# A nanobody against a bacterial isochorismatase hydrolase

The target is a bacterial isochorismatase hydrolase, and the binder is a nanobody, numbered sequentially along its chain. All structures here are models, and the effects on binding are computed from them rather than measured.

Target: MTDLKTLRSLSGLPPEPASLSGSGLVMIDLQNTYREGVMRLEGVEPAIREAQALLERARNAGIPVFHVRHDAGPGSPYDLTAAIGQISDEVAPREGEPVITKAYPSSFVGTDLQAQLEAAGVKDVILAGFMTHMCVNSTARSAFNLGFRPTVVASATATRALPGPDGATVPAAAVQAASLAALGDLFAVVAPDAAAIRG

Starting nanobody: QVQLQESGGGLVEAGGSLRLSCLGSGLISSFMTVGWFRQAPGKEREFVASIYTEVPDTNYADSVKGRFTISRDNAKNTVYLQMSSLKPEDTAVYYCAGSRFSGPQVWGQGTQVTVSS

In silico complex, binder last:
């Protein structure tokens, strides 16, 4: 068995996922965009069900919940005026749960997410949503650099196959695994599923 | 910094046709989509049609399907809206907008379309 070191372990950062109580839940781009059409993801349906379960646990625990949605304008797959761009019904925001609209991959760029997390006293952030390699990745890296402690719930994320630098297809499973491994090297604790989140 | 400029608006009788143009100051292919929107007096701006800049996919609002056609000519750096069978309720200021996955939308100044009965 290889004894692989991470920058996280070498830096003495905690290996344990954030607990549910004491954390904020940030739901990232859980939009119909990723369930059909040109941006459909592999594994999206089980990932939404995991995100739904995690959301219900967060609500029952009374912790802060923040919903982030991507807006790429009307007529795009991220059209907030059309059904395709809506946050999915299974994970729909409730009264009192902020909805934050972004136009960049990071949920922190051009938004008030940082201020809202700080006002809620949140340092530990639990991340779920889409896409693993894109907005989840960018958001987790931003959160870490801003002094938050991110945990990514792997089973509540999904991605798709991408072209590699030689034009060969990188399968969705490889994109998923590599993206999460890279995040786990420093930026976040990667929990395998929602059951790994205590509380 | 691509800017968008609409042209081709004007006064037309019901049942008539107009072609609107949306010219980019730089490559329109730098956008993921370019769309047409309209705003009638006292109403919210509404989506009309959109086209992807690099694939043939298009989208239309239900109110214009079968009457309006969006197209592009990347060599001329232009997106078109061919409007046919115009109705008085199509009267509005028409805007084109370019959208990217990352970054703000870019809007044109608008062109007035008036359909007389």
């Amino acid at each position: 068995m290889t004894d692989l070191k991470t920058l996280r372990s070498l830096s003495g950062l905690p290996p344990e996922p954030a607990s549910l109580s004491g954390s904020g839940l940030v739901m990232i781009d859980l939009q119909n965009t990723y369930r059909e059409g040109v941006m459909r993801l592999e594994g999206v349906e089980p990932a939404i069900r995991e995100a739904q379960a995690l959301l219900e646990r967060a609500r029952n625990a009374g912790i802060p919940v923040f919903h982030v949605r991507h807006d790429a304008g009307p007529g795009s797959p991220y059209d907030l005026t059309a059904a395709i761009g809506q946050i999915s019904d299974e994970v729909a925001p409730r009264e009192g749960e902020p909805v934050i609209t972004k136009a960049y991959p990071s949920s922190f760029v051009g938004t008030d997410l940082q201020a809202q997390l700080e006002a809620a006293g949140v340092k530990d952030v639990i991340l779920a949503g889409f896409m693993t390699h894109m907005c989840v990745n960018s958001t987790a890296r931003s959160a870490f650099n801003l002094g938050f402690r991110p945990t990514v719930v792997a089973s509540a994320t999904a991605t798709r196959a991408l072209p590699g630098p030689d034009g060969a297809t990188v399968p969705a499973a490889a994109v998923q695994a590599a993206s999460l491994a890279a995040l786990g090297d420093l930026f976040a604790v990667v929990a395998p599923d929602a059951a790994a989140i205590r509380g | 910094q691509v800017q968008l400029q609409e042209s081709g608006g004007g006064l037309v009788e019901a049942g008539g046709s107009l072609r609107l143009s949306c010219l980019g100051s730089g490559l329109i292919s730098s956008f993921m989509t370019v769309g047409w929107f309209r705003q009638a007096p006292g109403k919210e701006r509404e989506f009309v049609a959109s086209i992807y800049t690099e694939v043939p996919d298009t989208n239309y609002a239900d109110s214009v399907k079968g009457r309006f056609t969006i197209s592009r000519d990347n060599a001329k750096n232009t997106v078109y809206l061919q409007m046919s069978s115009l109705k008085p309720e199509d009267t509005a200021v028409y805007y084109c907008a370019g959208s990217r996955f990352s970054g703000p939308q870019v809007w044109g100044q608008g062109t007035q379309v008036t359909v007389s009965s």

The nanobody starts against the target's A72–Y78 loop. Binder M32, T33 and Y52 rest on target S76 and P77, while framework F37 and F47 cover P74 and G75. Binder S50 and S99 hydrogen-bond to the backbone of G75 and A72, respectively. In CDR3, F101 lies against target H70, Y78 and M134, G103 forms a backbone hydrogen bond with target A103, and Q105 meets target G73.

Each trial modifies the best design so far, called the reference.

## Trial 1: Y52→F + G103→L

Assuming the binder acquires Y52→F + G103→L, the complex is predicted to be more stable. Without its hydroxyl, the CDR2 ring keeps target P77 and adds V38, both nonpolar partners. Binder V55 and D57 also reach V38, and F101 gains target P105. L103 loses glycine's bond to target A103, so the benefit plausibly comes from position 52, although neither change is isolated. This becomes the reference.

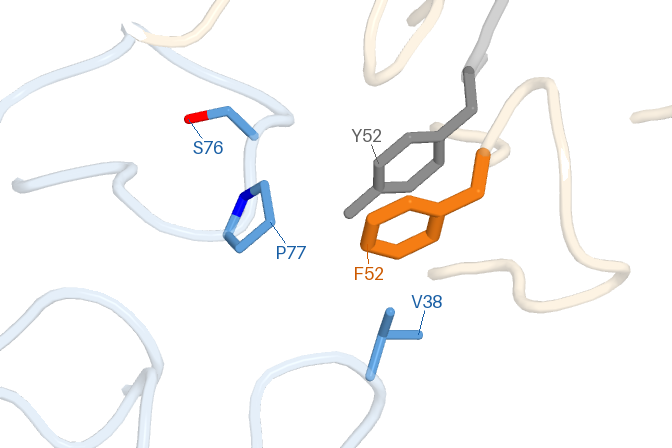
Y52→F beside target V38, S76 and P77, with the old side chain gray, the new one orange and target residues blue. Here and below, any dashes link polar atoms that lie close in one sampled model; the text follows the consensus of the predictions, so the two can differ.

## Trial 2: F52→Y + D57→R + S99→T

Carrying F52→Y + D57→R + S99→T, the binder is predicted to fall far short of the reference, with no reliable pose. In the reference, F52 and D57 share target V38, and S99 grazes the loop at A72, P74 and S76. Tyrosine was accommodated at the start, so the long arginine or branched threonine may be the greater difficulty.

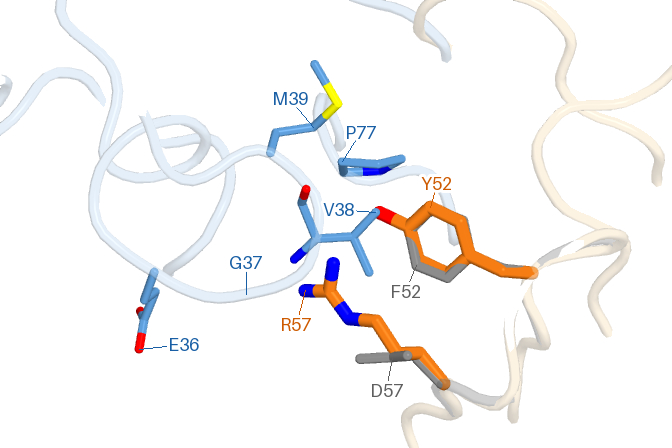
D57→R and F52→Y laid onto the earlier design's pose, near target V38, M39 and P77.

## Trial 3: S102→L

After S102→L, predicted affinity is far lower, and the binder cannot be placed with confidence. The CDR3 serine sits against target Y104, directly beside binder F101. Leucine may be too bulky for this space.

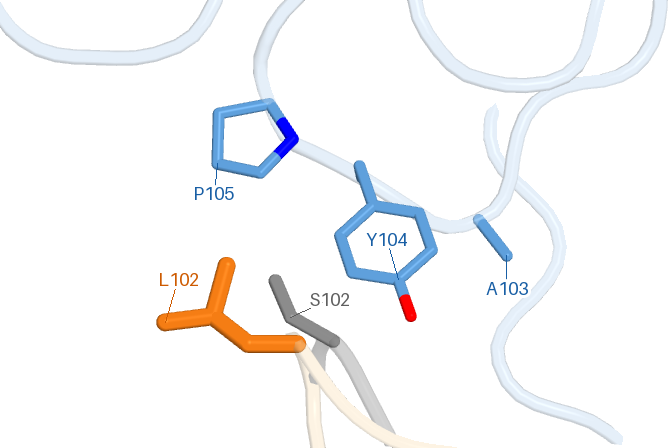
S102→L beside target A103, Y104 and P105.

## Trial 4: R100→D + S102→D

The R100→D + S102→D variant is expected to bind much less strongly, and its pose is uncertain. R100 only brushes target A72, whereas S102 meets Y104. Two new carboxylates could be costly to strip of water here, though their effects cannot be separated.

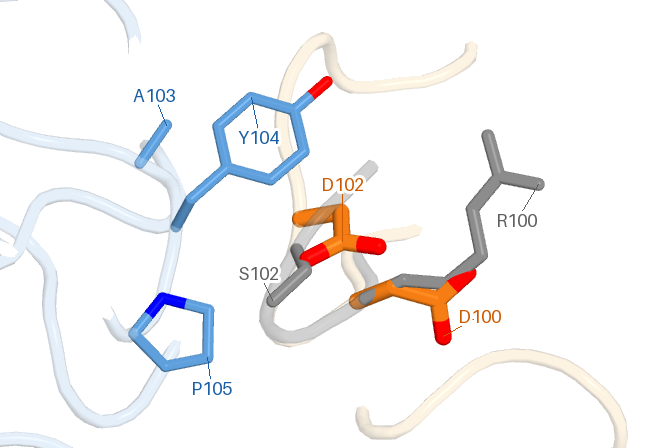
S102→D and R100→D, with target A103, Y104 and P105.

## Trial 5: S102→F

When S102→F is introduced, predicted binding is greatly weakened, and no dependable pose emerges. An aromatic ring might seem a good partner for target Y104, but the result echoes leucine and suggests that serine's place offers little room.

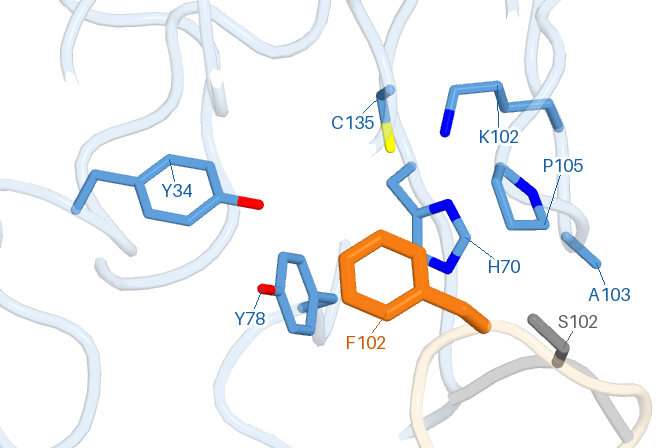
S102→F among target residues including H70, Y78, A103 and P105.

## Trial 6: E54→D + R100→S

With E54→D + R100→S, the modelled complex is about as stable as before. Neither acid at binder position 54 makes steady target contact, and serine skims target A72 just as arginine does. Arginine's charge appears dispensable. The reference stays.

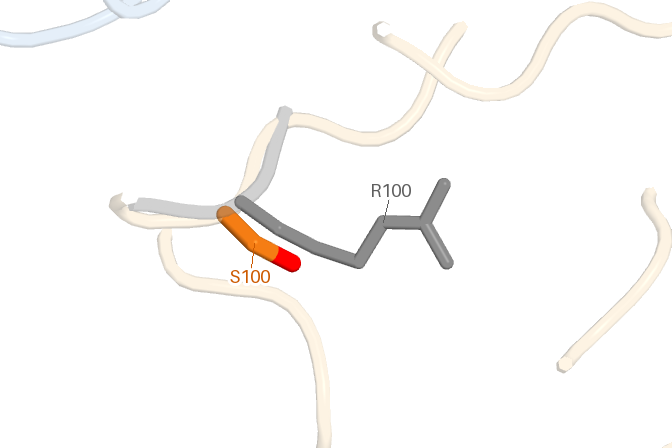
R100→S, with no target residue close enough to be drawn.

## Trial 7: T33→A

The binder carrying T33→A is predicted to underperform the reference badly, and its placement is doubtful. This CDR1 threonine touches target G75, S76 and P77 only lightly, which does not explain so large a loss. Its branched, hydroxyl-bearing side chain may help shape the binder's surface.

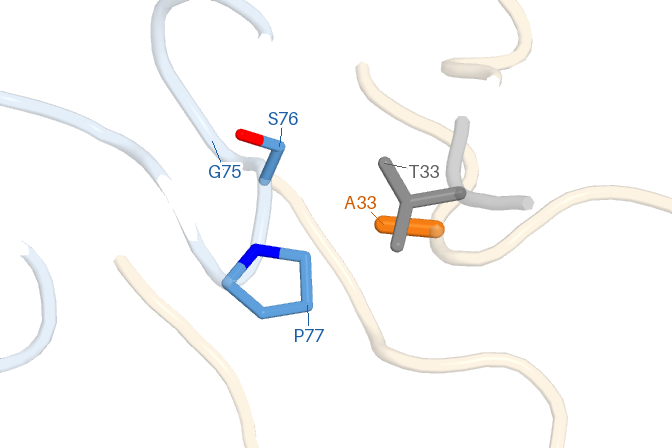
T33→A beside target G75, S76 and P77.

## Trial 8: D57→S + R100→L

After D57→S + R100→L, computed affinity is far lower, with no trustworthy pose. Serine may be too short to replace D57 against target V38, while leucine puts a hydrophobic group at a position that scarcely meets target A72. Either could be responsible.

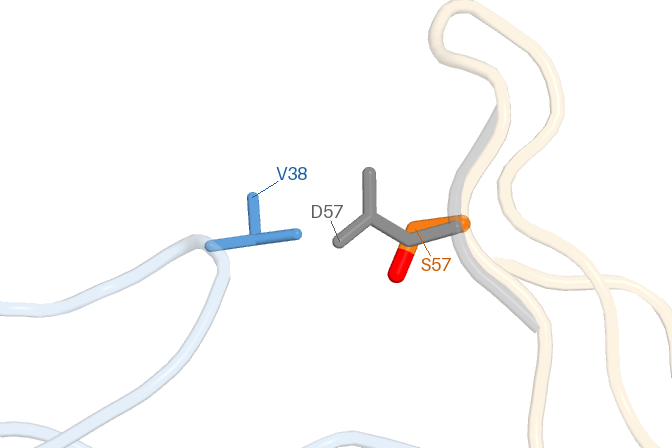
D57→S laid onto the earlier design's pose, near target V38.

## Trial 9: F52→Y + F101→D

The F52→Y + F101→D variant is expected to bind far more weakly and has no convincing pose. In the reference, F101 nestles among target H70, Y78, P105, M134 and C135, its backbone bonded to H70. A small, charged aspartate is ill suited to this largely nonpolar pocket and is a likelier cause than the restored tyrosine beside target V38 and P77.

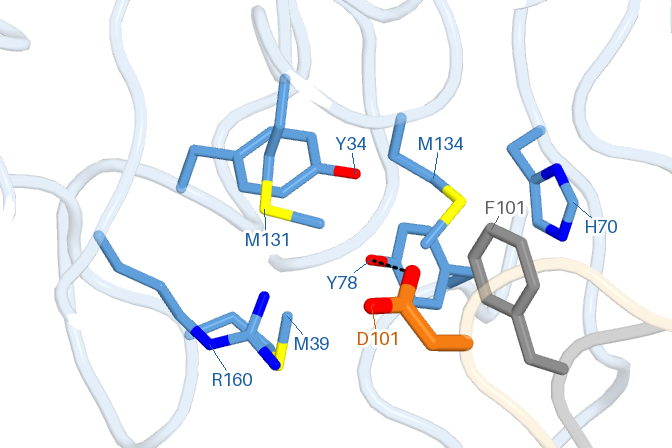
F101→D among target residues including Y34, H70, Y78 and M134.

## Trial 10: S30→R + D57→N + L103→G

When S30→R + D57→N + L103→G is introduced, predicted binding improves. G103 recovers its backbone bond to target A103. N57 keeps aspartate's contact with target V38 without the charge, although binder V55 loses its own. Position 30 makes no steady contact before or after. The recovered bond and neutral amide are both plausible contributors, and all three changes enter the reference.

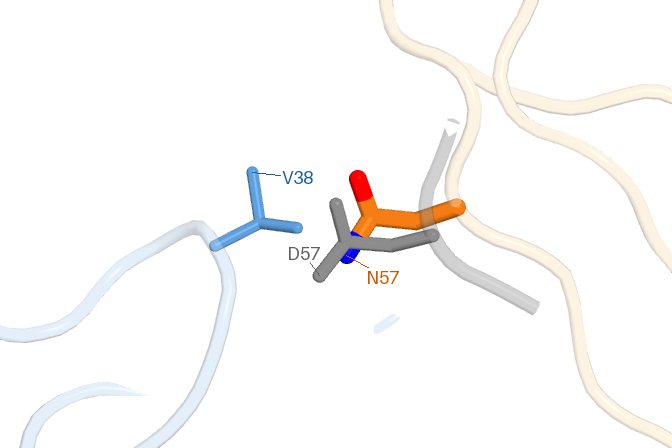
D57→N beside target V38.

## Trial 11: F101→N + S102→E

Given F101→N + S102→E, the complex is predicted to be far less stable, with the pose unresolved. Asparagine offers little of the surface that F101 presents to target H70, Y78 and M134. Glutamate adds length and charge where S102 now just grazes target A103, Y104 and P105. Both may contribute.

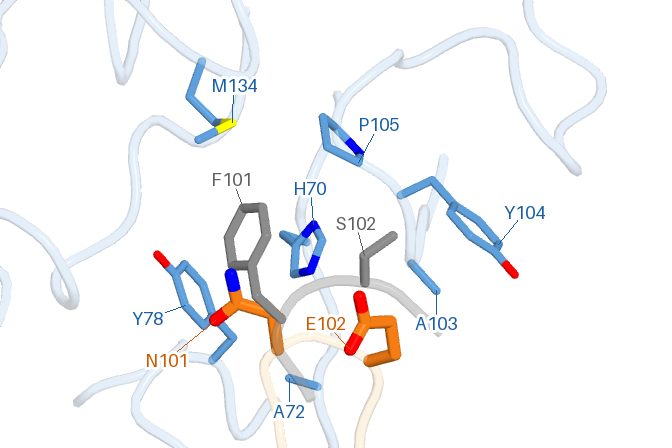
F101→N and S102→E near target H70, Y78, Y104 and M134.

## Trial 12: F52→I + F101→L

Carrying F52→I + F101→L, the binder is predicted to trail the reference by a wide margin and cannot be reliably positioned. Both positions stay hydrophobic, so shape seems to matter too. Leucine may underfill the pocket around target Y78 and M134, or β-branched isoleucine may fit poorly against V38 and P77.

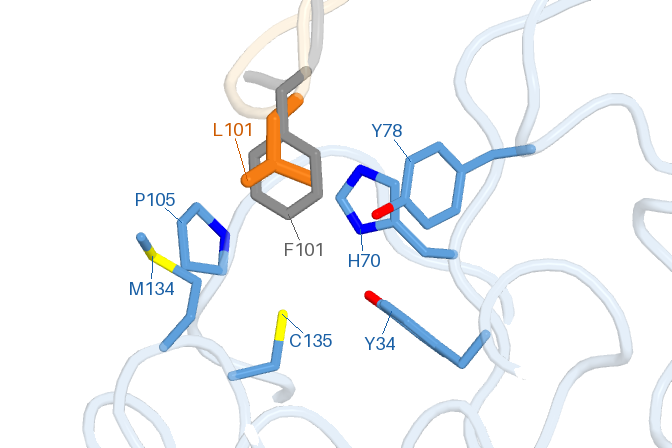
F101→L among target H70, Y78, P105, M134 and C135.

## Trial 13: F52→L

After F52→L, predicted affinity is about the same. Leucine preserves the contacts with target V38 and P77, so an aromatic ring appears unnecessary here. Elsewhere, binder T33 settles against target S76 while Q105 leaves G73. The reference keeps F52.

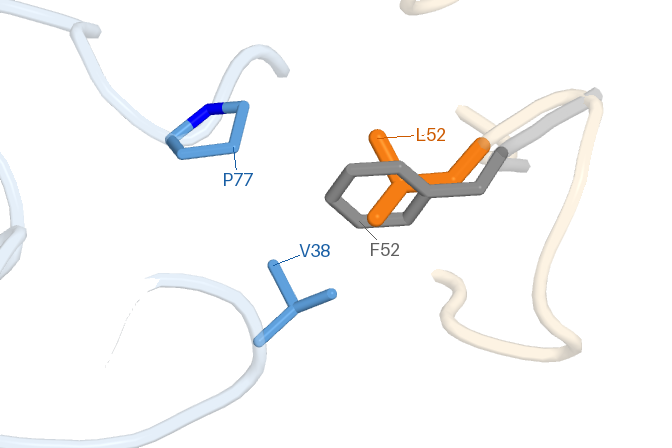
F52→L beside target V38 and P77.

## Trial 14: S102→G

The S102→G variant is expected to bind less strongly. Glycine retains serine's faint contacts with target A103, Y104 and P105, so these do not explain the decline. A second consecutive glycine may make CDR3 too flexible.

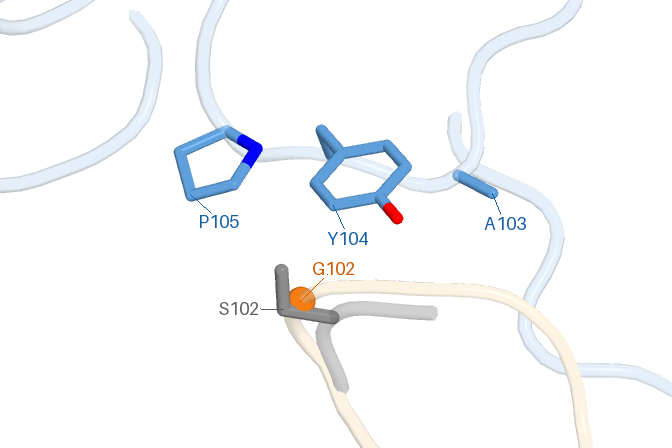
S102→G beside target A103, Y104 and P105.

## Trial 15: T33→Y + N57→S

When T33→Y + N57→S is introduced, predicted binding is greatly weakened. Y33 goes beyond threonine's light touch, lying against target G75 and S76 and hydrogen-bonding to S76 and the A72 backbone. However, S57 nearly loses target V38, binder M32 loses P77, and Q105 loses G73. The larger ring may displace its neighbours, or the shorter serine may be the main cost.

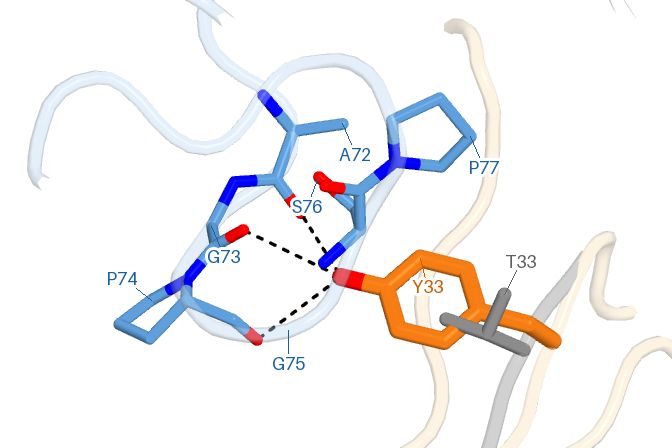
T33→Y along the target loop from A72 to P77.

## Trial 16: G103→W

Assuming the binder acquires G103→W, the modelled complex is less stable. Like leucine earlier, tryptophan forfeits the backbone bond to target A103 and finds no steady contact. Binder S99 also loses its bond to target A72, though V55 regains V38. Glycine probably permits a backbone geometry that these larger residues disfavor.

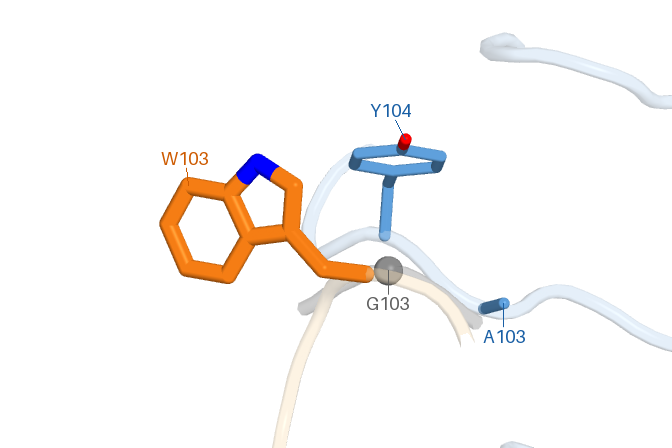
G103→W beside target A103 and Y104.

## Trial 17: Q105→L

The binder carrying Q105→L is predicted to outperform the reference. Glutamine touches target G73 and hydrogen-bonds to the P74 backbone, whereas leucine merely brushes A72. The gains lie elsewhere: binder F47 reaches target P74, V55 returns to V38, and N59 bonds to the G75 backbone. Releasing glutamine's contacts may let the nanobody seat more snugly. The change is kept.

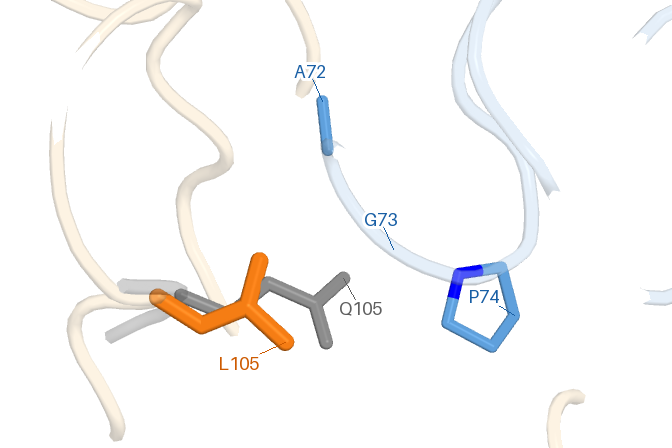
Q105→L beside target A72, G73 and P74.

## What the target asks of a binder

The best design differs from the start by S30→R + Y52→F + D57→N + Q105→L. It is predicted to bind far better, with a confidently modelled interface.

Final nanobody: QVQLQESGGGLVEAGGSLRLSCLGSGLISRFMTVGWFRQAPGKEREFVASIFTEVPNTNYADSVKGRFTISRDNAKNTVYLQMSSLKPEDTAVYYCAGSRFSGPLVWGQGTQVTVSS

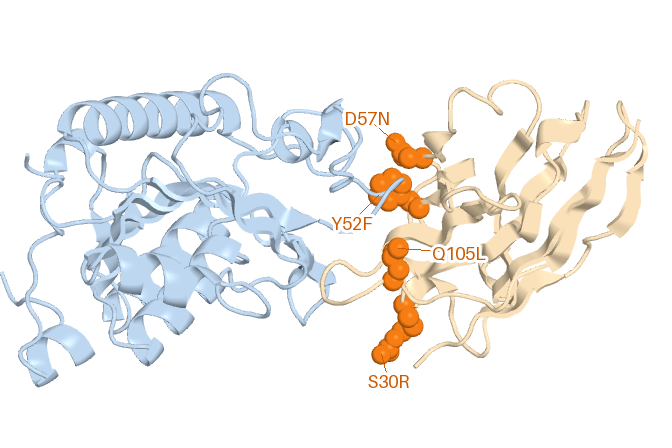
The final complex, with the target pale blue, the binder pale orange and the side chains that differ from the start as orange spheres.

The predictions favor phenylalanine at binder position 101, filling the pocket of target H70, Y78, P105, M134 and C135, followed by a small serine at 102 and a glycine at 103 that bonds to target A103. Target V38 and P77 suit nonpolar phenylalanine or leucine at binder position 52, with V55 and N57 also against V38.

Along the target's A72–Y78 loop, the favored arrangement combines nonpolar cover from binder M32, F37 and F47 with hydrogen bonds from S50, N59 and S99 to the target backbone. Threonine is preferred at binder position 33, and leucine over glutamine at 105.

The models argue against bulk or glycine at binder position 102, tryptophan at 103 and alanine at 33. Replacing F101, placing an acid at 102 and shortening 57 to serine also look unfavorable, though these appear only alongside other changes. Throughout, a side chain's own contacts are an incomplete guide, and its effect on the whole interface matters too.